# Design review: an antibody Fv against a bacterial DUF4160 domain

The target was a DUF4160 domain-containing protein from Bacteria, and the site was chemically mixed. One face of a helix offered lysines, a glutamine and a glutamate, with greasy side chains among them. Next to it, a short strand and loop added a phenylalanine, a leucine and another lysine. A binder therefore had to bury the greasy parts without leaving the charged and polar groups poorly matched.

All structures and all effects on binding described here were computed with a structure prediction model; none was measured.

Target sequence: MPKYSFLKYGIEIRPNEHNHKGQMAHIHIYIHGEEVGSMFLNGELRDGKLKSKDMKIVRQYVLENADEFQALWNEYQNSAY

Starting design, heavy and light variable domains: VH: QVQLQQSGTELVMPGASVKMSCKASGYTSTRYAMHWVKQRPGQGLEWIGSIYTGSGSTSHNEKFKGKATLTVDESSSTAYMQLSSLTSEDSAVYFCSRSKTPGGPMYYWGQGTSVTVSS VL: DIVLTQSPAILSVSPGERVSFSCRASQNSDLPAHWYQQRTNESPRLIIKYAELLASGIPSRFSGSGSGTDFTLSINSVESEDIADYYCQQSFNDTLTFGGGTKLELK

Co-folded model of the target and the binder:
Amino acid sequence: MPKYSFLKYGIEIRPNEHNHKGQMAHIHIYIHGEEVGSMFLNGELRDGKLKSKDMKIVRQYVLENADEFQALWNEYQNSAY
Amino acid sequence: QVQLQQSGTELVMPGASVKMSCKASGYTSTRYAMHWVKQRPGQGLEWIGSIYTGSGSTSHNEKFKGKATLTVDESSSTAYMQLSSLTSEDSAVYFCSRSKTPGGPMYYWGQGTSVTVSS
Amino acid sequence: DIVLTQSPAILSVSPGERVSFSCRASQNSDLPAHWYQQRTNESPRLIIKYAELLASGIPSRFSGSGSGTDFTLSINSVESEDIADYYCQQSFNDTLTFGGGTKLELK
Repeated sequence: MPKYSFLKYGIEIRPNEHNHKGQMAHIHIYIHGEEVGSMFLNGELRDGKLKSKDMKIVRQYVLENADEFQALWNEYQNSAY
Repeated sequence: QVQLQQSGTELVMPGASVKMSCKASGYTSTRYAMHWVKQRPGQGLEWIGSIYTGSGSTSHNEKFKGKATLTVDESSSTAYMQLSSLTSEDSAVYFCSRSKTPGGPMYYWGQGTSVTVSS
Repeated sequence: DIVLTQSPAILSVSPGERVSFSCRASQNSDLPAHWYQQRTNESPRLIIKYAELLASGIPSRFSGSGSGTDFTLSINSVESEDIADYYCQQSFNDTLTFGGGTKLELK
């Protein structure tokens, strides 16, 4: 199960949560090990709340890695059958 | 791998303008930022400005507004920088570099274009 | 307007020693610093991204840390190929800034 960490942040793509047809790919955000929300791979916050500084850092990281995250999302969607 | 190939050495007179190029080759994304960086002999790196594909918008170091003009030809994957009203202070190596996003790291660097302004 | 101050200007070390490079921002930019290495007569290359992540192909003896306004690059056992200038870089409101650089040399 891929989990990415840098600084105080954690990013997770959940394998068994993402079987909803038509749902846009997204990741879950952790700060100091506590889940604070989720974000679409285009950098828009899906749910939760982040301070402006945290939003900028996480958004930049997600956009930078969007292709890799999309590939993992697609791989997990195949397992949803 | 993306490779950035810059145009060759320029020897120019004070007051002239110079236009240099930076051509990307290899597999590339359609959205990226191209940055231009100055380095005088024995000196550090100084950011000049950036141009963003898609929008064509630019951002400049205030020191270089009016000095540097940035453009891109997306059909040839070539970015350009024109320096105007050259003085000896403009004698330097100029690098292009590329990031995937505006705030991201510069993954790719050209070999540099040397500009010498005769005094 | 962010100024990145790198210190010291010159680091002189023996092979195998641990060395650290300091980068301080004049204000918080909200984005972490990136680090570049430039050997003599070469183009810069990315070595550390997002303060602490190794770039592809960079040896594990390099590491980065820091947040806010203070960032550090370290080499845990210096090798002769590490002789270069090192620059930190940050982005702020679509502008970019490099630090003044630190030169690493061998005794």

Residues are numbered sequentially along each chain. H: and L: mark the binder's chains, and target residues carry no prefix. In the starting model, the heavy chain's third loop lay over the helix around Q60, L63 and E64. The light chain's first loop covered K53, K56 and I57, and its second loop reached F6 and L7 while also touching Q60, Y61 and E64. Each variant below was built on the incumbent, the best design up to that point.

## 1. E to R at position L:52

Predicted affinity class for E to R at position L:52: badly compromised. The incumbent stayed. In CDR-L2, the glutamate had packed on F6 and L7, and its side chain had hydrogen-bonded to the backbone of L7. The arginine could not be placed with confidence, so its own contacts are unknown. A likely reason is charge: the substitution put a positive group where a negative one had sat, close to the target's K8.

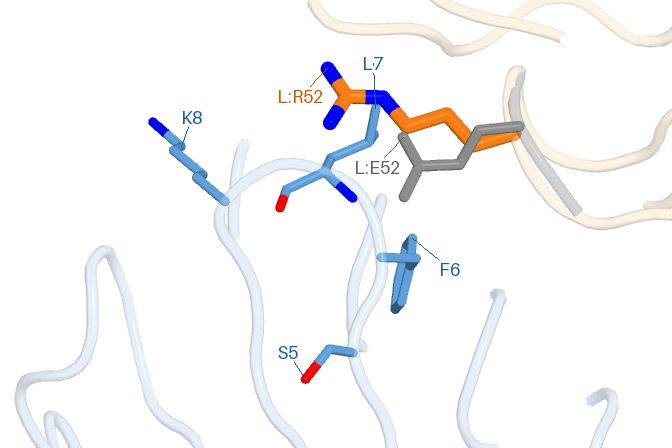
Old side chains are gray, new ones orange and target residues blue: E to R at position L:52, laid onto the earlier design's pose, near S5, F6, L7 and K8. Only one of the repeated predictions is pictured each time, with dashes for its possible hydrogen bonds; the description keeps to bonds found in a majority of the models.

## 2. Y to H at position L:50

Basically, Y to H at position L:50 was predicted to push binding downward, and the incumbent was kept. This CDR-L2 tyrosine had hydrogen-bonded to Q60 and E64 and packed on both, as well as on Y61. The model gave no dependable position for the histidine. Histidine can also hydrogen-bond, but it is smaller, so it may have covered less of this patch.

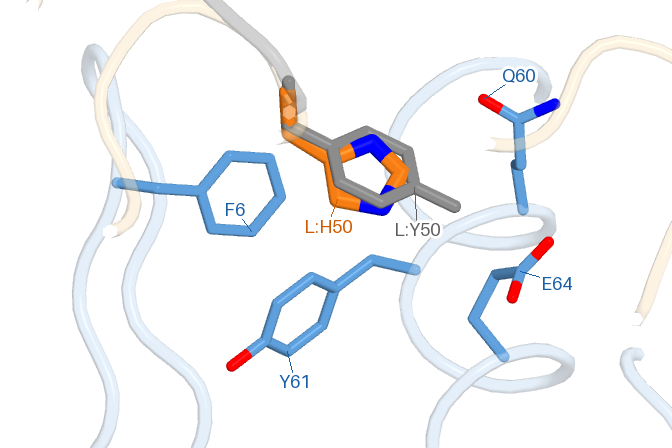
Y to H at position L:50, with F6, Q60, Y61 and E64 of the target.

## 3. D to T at position L:30

Once D to T at position L:30 was made, the modelled interaction with the target was undermined, and the incumbent went forward unchanged. The aspartate, in CDR-L1, had packed on K53 and K56 and formed a salt bridge with K56. Threonine's placement was uncertain, but it carries no charge and cannot form a salt bridge. Losing that pairing beside two lysines probably explains the result.

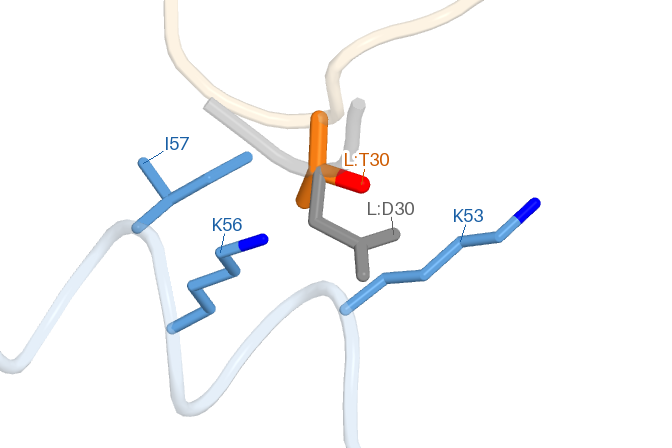
D to T at position L:30, beside K53, K56 and I57.

## 4. Y to F at position L:50 and L to R at position L:53

Swapping in Y to F at position L:50 together with L to R at position L:53 was predicted to leave a much weaker binder of the target. The incumbent stood. Both positions are in CDR-L2. The tyrosine had hydrogen-bonded to Q60 and E64, and the leucine had packed on F6. Neither new side chain was placed reliably. Phenylalanine lacks the hydroxyl and arginine brings charge to a greasy contact, so either could have done the damage; the pair cannot separate them.

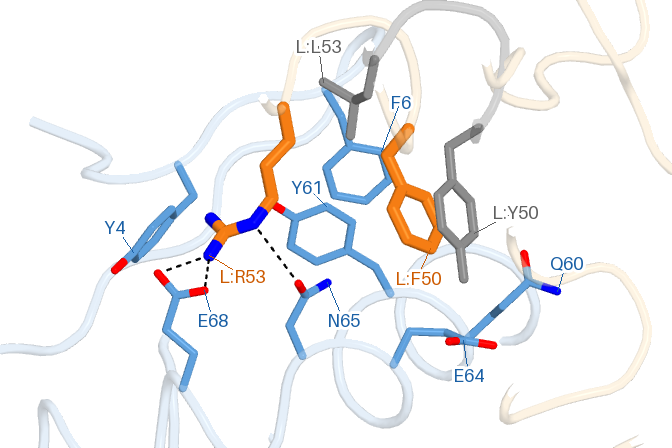
Y to F at position L:50 and L to R at position L:53, near Y4, F6, Q60, Y61, E64, N65 and E68.

## 5. L to Y at position L:53

The predicted affinity of the L to Y variant at position L:53, set against the incumbent, came out far behind, so the leucine was retained. This was the only substitution made, which ties the loss to this position. Leucine had packed on F6, while the tyrosine had no trustworthy pose. Tyrosine is bulkier and partly polar, and the likely inference is that the space beside F6 suited leucine's size better.

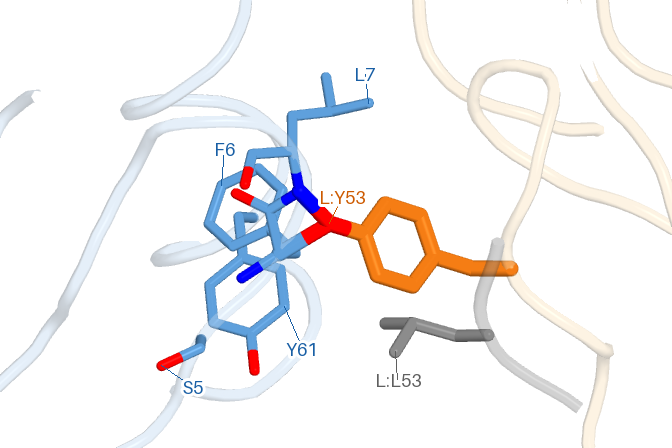
L to Y at position L:53, with S5, F6, L7 and Y61.

## 6. G to R at position H:103 and L to Q at position L:53

Predicted affinity class for G to R at position H:103 with L to Q at position L:53: badly compromised. The incumbent was unchanged. The glycine, in CDR-H3, had only grazed Q60, whereas the CDR-L2 leucine had packed on F6. Neither replacement was confidently modelled. Polar glutamine is a poor match for a greasy phenylalanine, which may account for part of the loss, but the arginine's share is unknown.

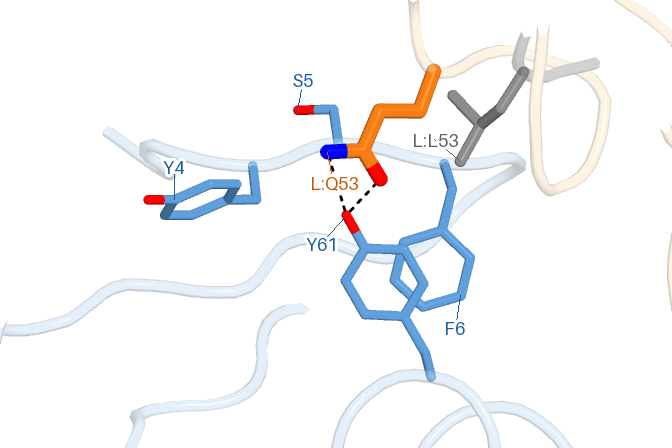
L to Q at position L:53, near Y4, S5, F6 and Y61.

## 7. T to Q at position H:101 and L to V at position L:53

Basically, T to Q at position H:101 plus L to V at position L:53 was predicted to push binding sharply downward. Neither substitution was carried forward. The CDR-H3 threonine had hydrogen-bonded to Q60 and packed on L63, and the CDR-L2 leucine had packed on F6. Both new side chains lacked a credible placement. Valine is greasy but smaller than leucine, so it may have filled the space by F6 less well. The effect of the glutamine was not isolated.

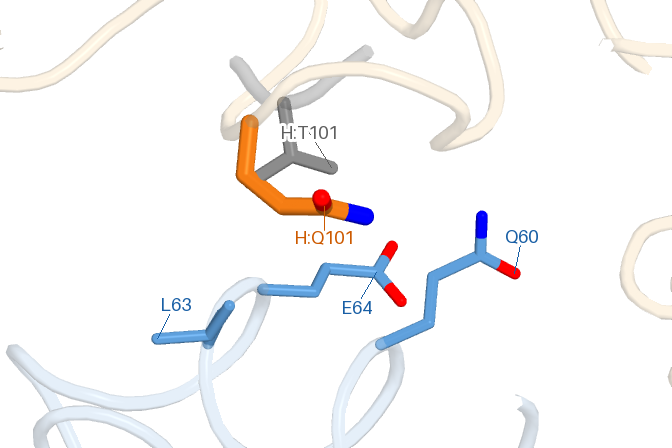
T to Q at position H:101, facing Q60, L63 and E64.

## 8. T to I at position H:101 and G to L at position H:103

Once T to I at position H:101 and G to L at position H:103 were made, the predicted interaction with the target was about as strong as the incumbent's, which stayed in place. Both lie in CDR-H3. Isoleucine gave up threonine's hydrogen bond to Q60 but packed on Q60, L63 and E64. At position 103, where glycine had merely brushed Q60, the leucine's backbone now hydrogen-bonded to it. Elsewhere, L:D30 lost its packing on K56 and L:L31 its packing on Q60. These gains and losses may simply have balanced.

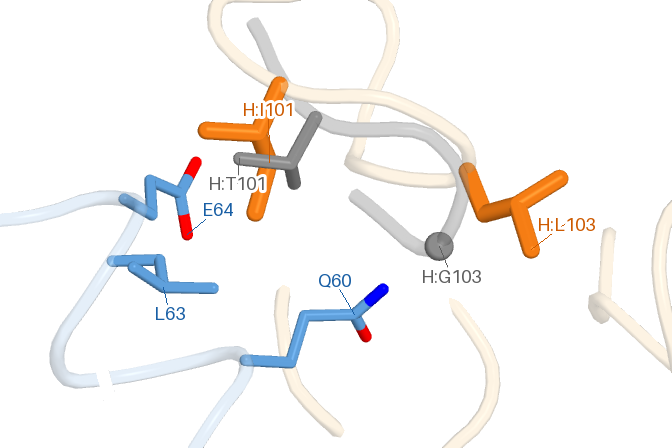
T to I at position H:101 and G to L at position H:103, with Q60, L63 and E64.

## 9. Y to L at position H:107

Swapping in Y to L at position H:107 was predicted to leave about an equally good binder of the target, and the incumbent was kept. The tyrosine, in CDR-H3, had packed on and hydrogen-bonded to E64. Leucine made no lasting contact with the target, and L:Y50 also lost its hydrogen bond to E64. On contacts alone a loss might have been expected, and the model does not show what made up for it.

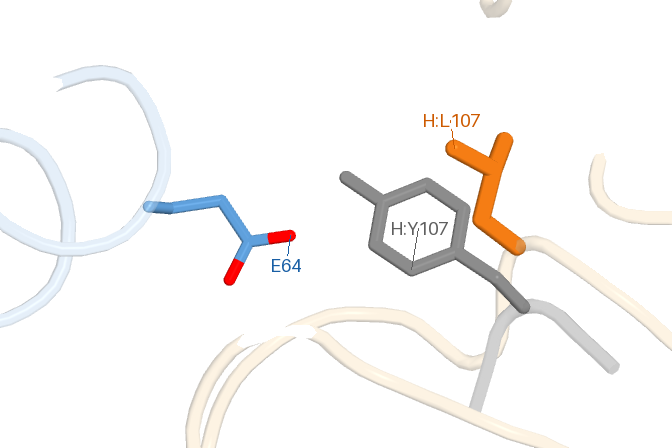
Y to L at position H:107, next to E64.

## 10. G to T at position H:103 and Y to H at position L:50

The predicted affinity of the variant with G to T at position H:103 and Y to H at position L:50, set against the incumbent, came out far behind. Neither substitution was adopted. The glycine had barely met Q60, while the tyrosine had hydrogen-bonded to Q60 and E64 and packed on Y61 too. No reliable pose emerged for either replacement. The same histidine had already been predicted to weaken binding by itself, so it probably contributed here; whether threonine added to the harm is unresolved.

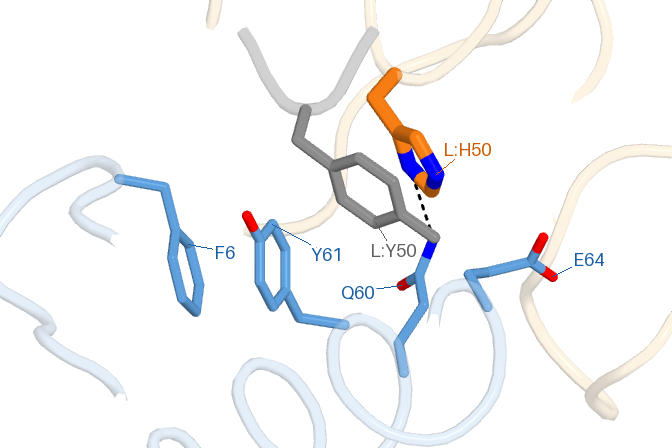
Y to H at position L:50, with F6, Q60, Y61 and E64.

## 11. L to H at position L:31

Predicted affinity class for L to H at position L:31: compromised. The incumbent held its place. This CDR-L1 leucine had packed on K56, I57 and Q60, and the histidine's position could not be settled. Histidine is more polar, so a weaker match to the greasy I57 is a reasonable inference.

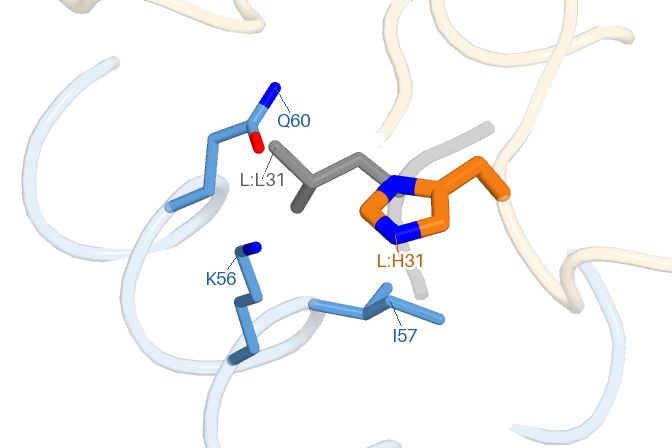
L to H at position L:31, near K56, I57 and Q60.

## 12. G to L at position H:103

Basically, G to L at position H:103 was predicted to push binding upward, and the variant became the new incumbent. The contacts do not explain why. Both the glycine and the leucine, in CDR-H3, made only marginal contact with Q60, and L:L31 lost its packing on that same residue. The earlier pairing of this leucine with isoleucine at H:101 had come out about level, which suggests that the isoleucine offset the benefit.

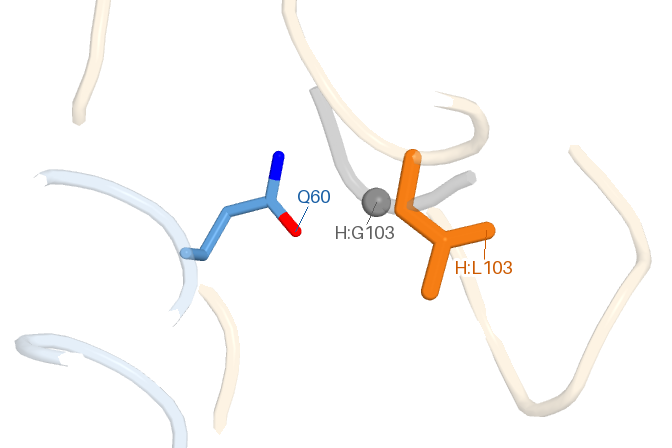
G to L at position H:103, beside Q60.

## 13. N to D at position L:93 and D to S at position L:94

Once N to D at position L:93 and D to S at position L:94 were made, the modelled interaction with the target was preserved much as in the incumbent, which remained the reference. Both positions are in CDR-L3, and neither had a steady target contact before or after. With no direct role at the interface, a neutral result is unsurprising.

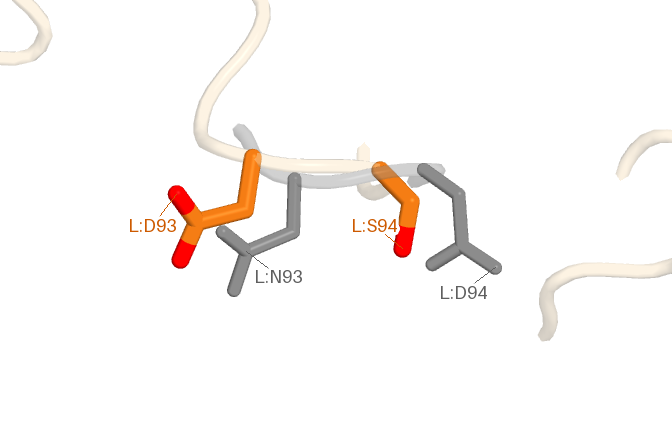
N to D at position L:93 and D to S at position L:94, with no target residue close enough to be drawn.

## 14. E to P at position L:52 and L to V at position L:53

Swapping in E to P at position L:52 and L to V at position L:53 was predicted to leave a far weaker binder of the target, and the incumbent was retained. In CDR-L2, the glutamate had packed on F6 and L7 and used its side chain to hydrogen-bond to L7's backbone; the leucine had packed on F6. Neither new residue was placed with confidence. Proline's side chain cannot replace that hydrogen bond, which is a likely part of the loss, though valine's share cannot be separated.

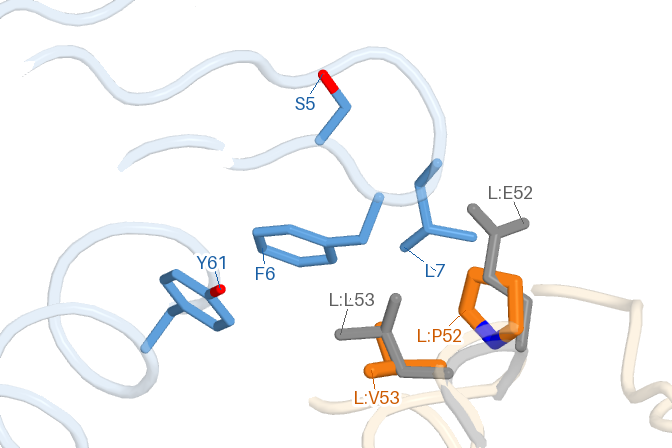
E to P at position L:52 and L to V at position L:53, laid onto the earlier design's pose, near S5, F6, L7 and Y61.

## 15. T to V at position H:53 and T to P at position L:95

The predicted affinity of the variant with T to V at position H:53 and T to P at position L:95, set against the incumbent, came out far ahead. It became the new incumbent. Neither position, in CDR-H2 and CDR-L3 respectively, touched the target steadily before or after. The changes appeared elsewhere: L:A51 packed on L7, L:F92 packed on I57, and the backbone of L:S91 hydrogen-bonded to Q60. In exchange, H:T101 lost its hydrogen bond to Q60, and L:D30 and L:L31 lost their packing on K56. The benefit therefore seems indirect, and it cannot be assigned to either substitution.

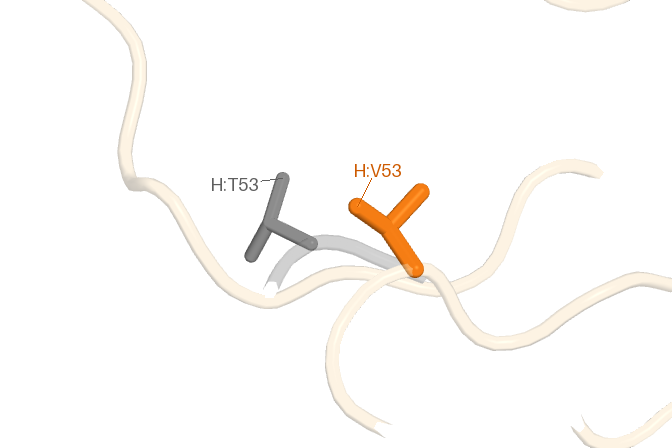
T to V at position H:53, with no target residue close enough to be drawn.

## 16. A to D at position H:33 and V to T at position H:53

Predicted affinity class for A to D at position H:33 with V to T at position H:53: badly compromised. The incumbent stayed. The second substitution restored the starting residue in CDR-H2, while the first put a charge into CDR-H1. None of the old or new side chains held a steady target contact, but the backbone hydrogen bond from L:S91 to Q60 disappeared. That may be part of the loss; which substitution caused it is unknown.

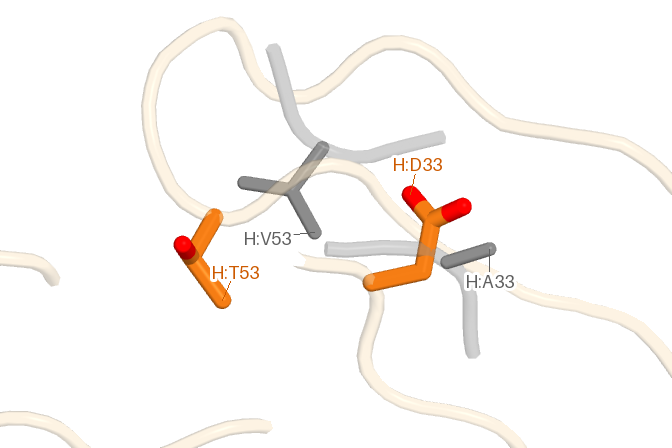
A to D at position H:33 and V to T at position H:53, with no target residue close enough to be drawn.

## The overall best design

The best design overall combined G to L at position H:103, T to V at position H:53 and T to P at position L:95. It was predicted to bind far better than the start, through an interface modelled with moderate confidence.

Final design, heavy and light variable domains: VH: QVQLQQSGTELVMPGASVKMSCKASGYTSTRYAMHWVKQRPGQGLEWIGSIYVGSGSTSHNEKFKGKATLTVDESSSTAYMQLSSLTSEDSAVYFCSRSKTPLGPMYYWGQGTSVTVSS VL: DIVLTQSPAILSVSPGERVSFSCRASQNSDLPAHWYQQRTNESPRLIIKYAELLASGIPSRFSGSGSGTDFTLSINSVESEDIADYYCQQSFNDPLTFGGGTKLELK

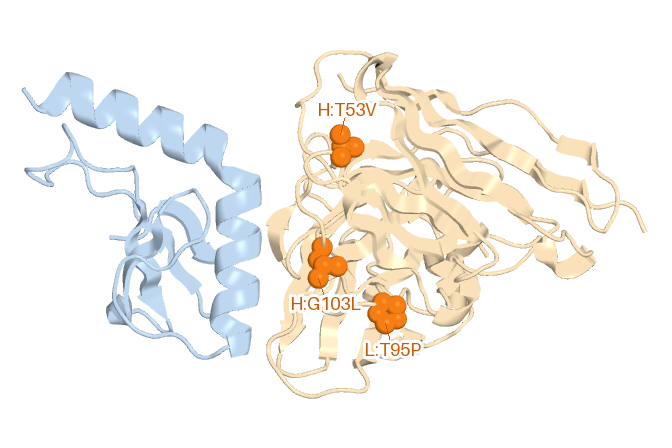
The whole final complex, with the target in pale blue, the binder in pale orange and the side chains that differ from the start as orange spheres.

## What this target wants from a binder

The predictions favor keeping CDR-L2 as the anchor. L:52 wants an acid that can hydrogen-bond to the backbone of L7; arginine there was predicted to be very costly. L:53 wants leucine against F6. Tyrosine alone fared far worse, and valine, glutamine and arginine all appeared in much weaker variants, though always with a second substitution. L:50 wants tyrosine, which can both pack and hydrogen-bond near Q60 and E64.

In CDR-L1, an acid at L:30 suits the lysines: its salt bridge was with K56 at the start and with K8 in the final model. Leucine was favored over histidine at L:31, although that test was made in the starting design and the final model no longer shows the leucine's contacts. L:P32 packed on L7 and I57 throughout but was never varied.

On the heavy chain, leucine at H:103 was favored. Threonine at H:101 is the safer choice, since isoleucine seemed to cancel that gain. H:107 tolerated leucine in the starting design, so its hydrogen bond to E64 may be dispensable. H:K100 and H:P105 packed on E64 but were not tested.

Valine at H:53 and proline at L:95 are worth keeping together until each is tried alone. Above all, the predictions advise against placing positive charge at L:52 and against disturbing the leucine that covers F6.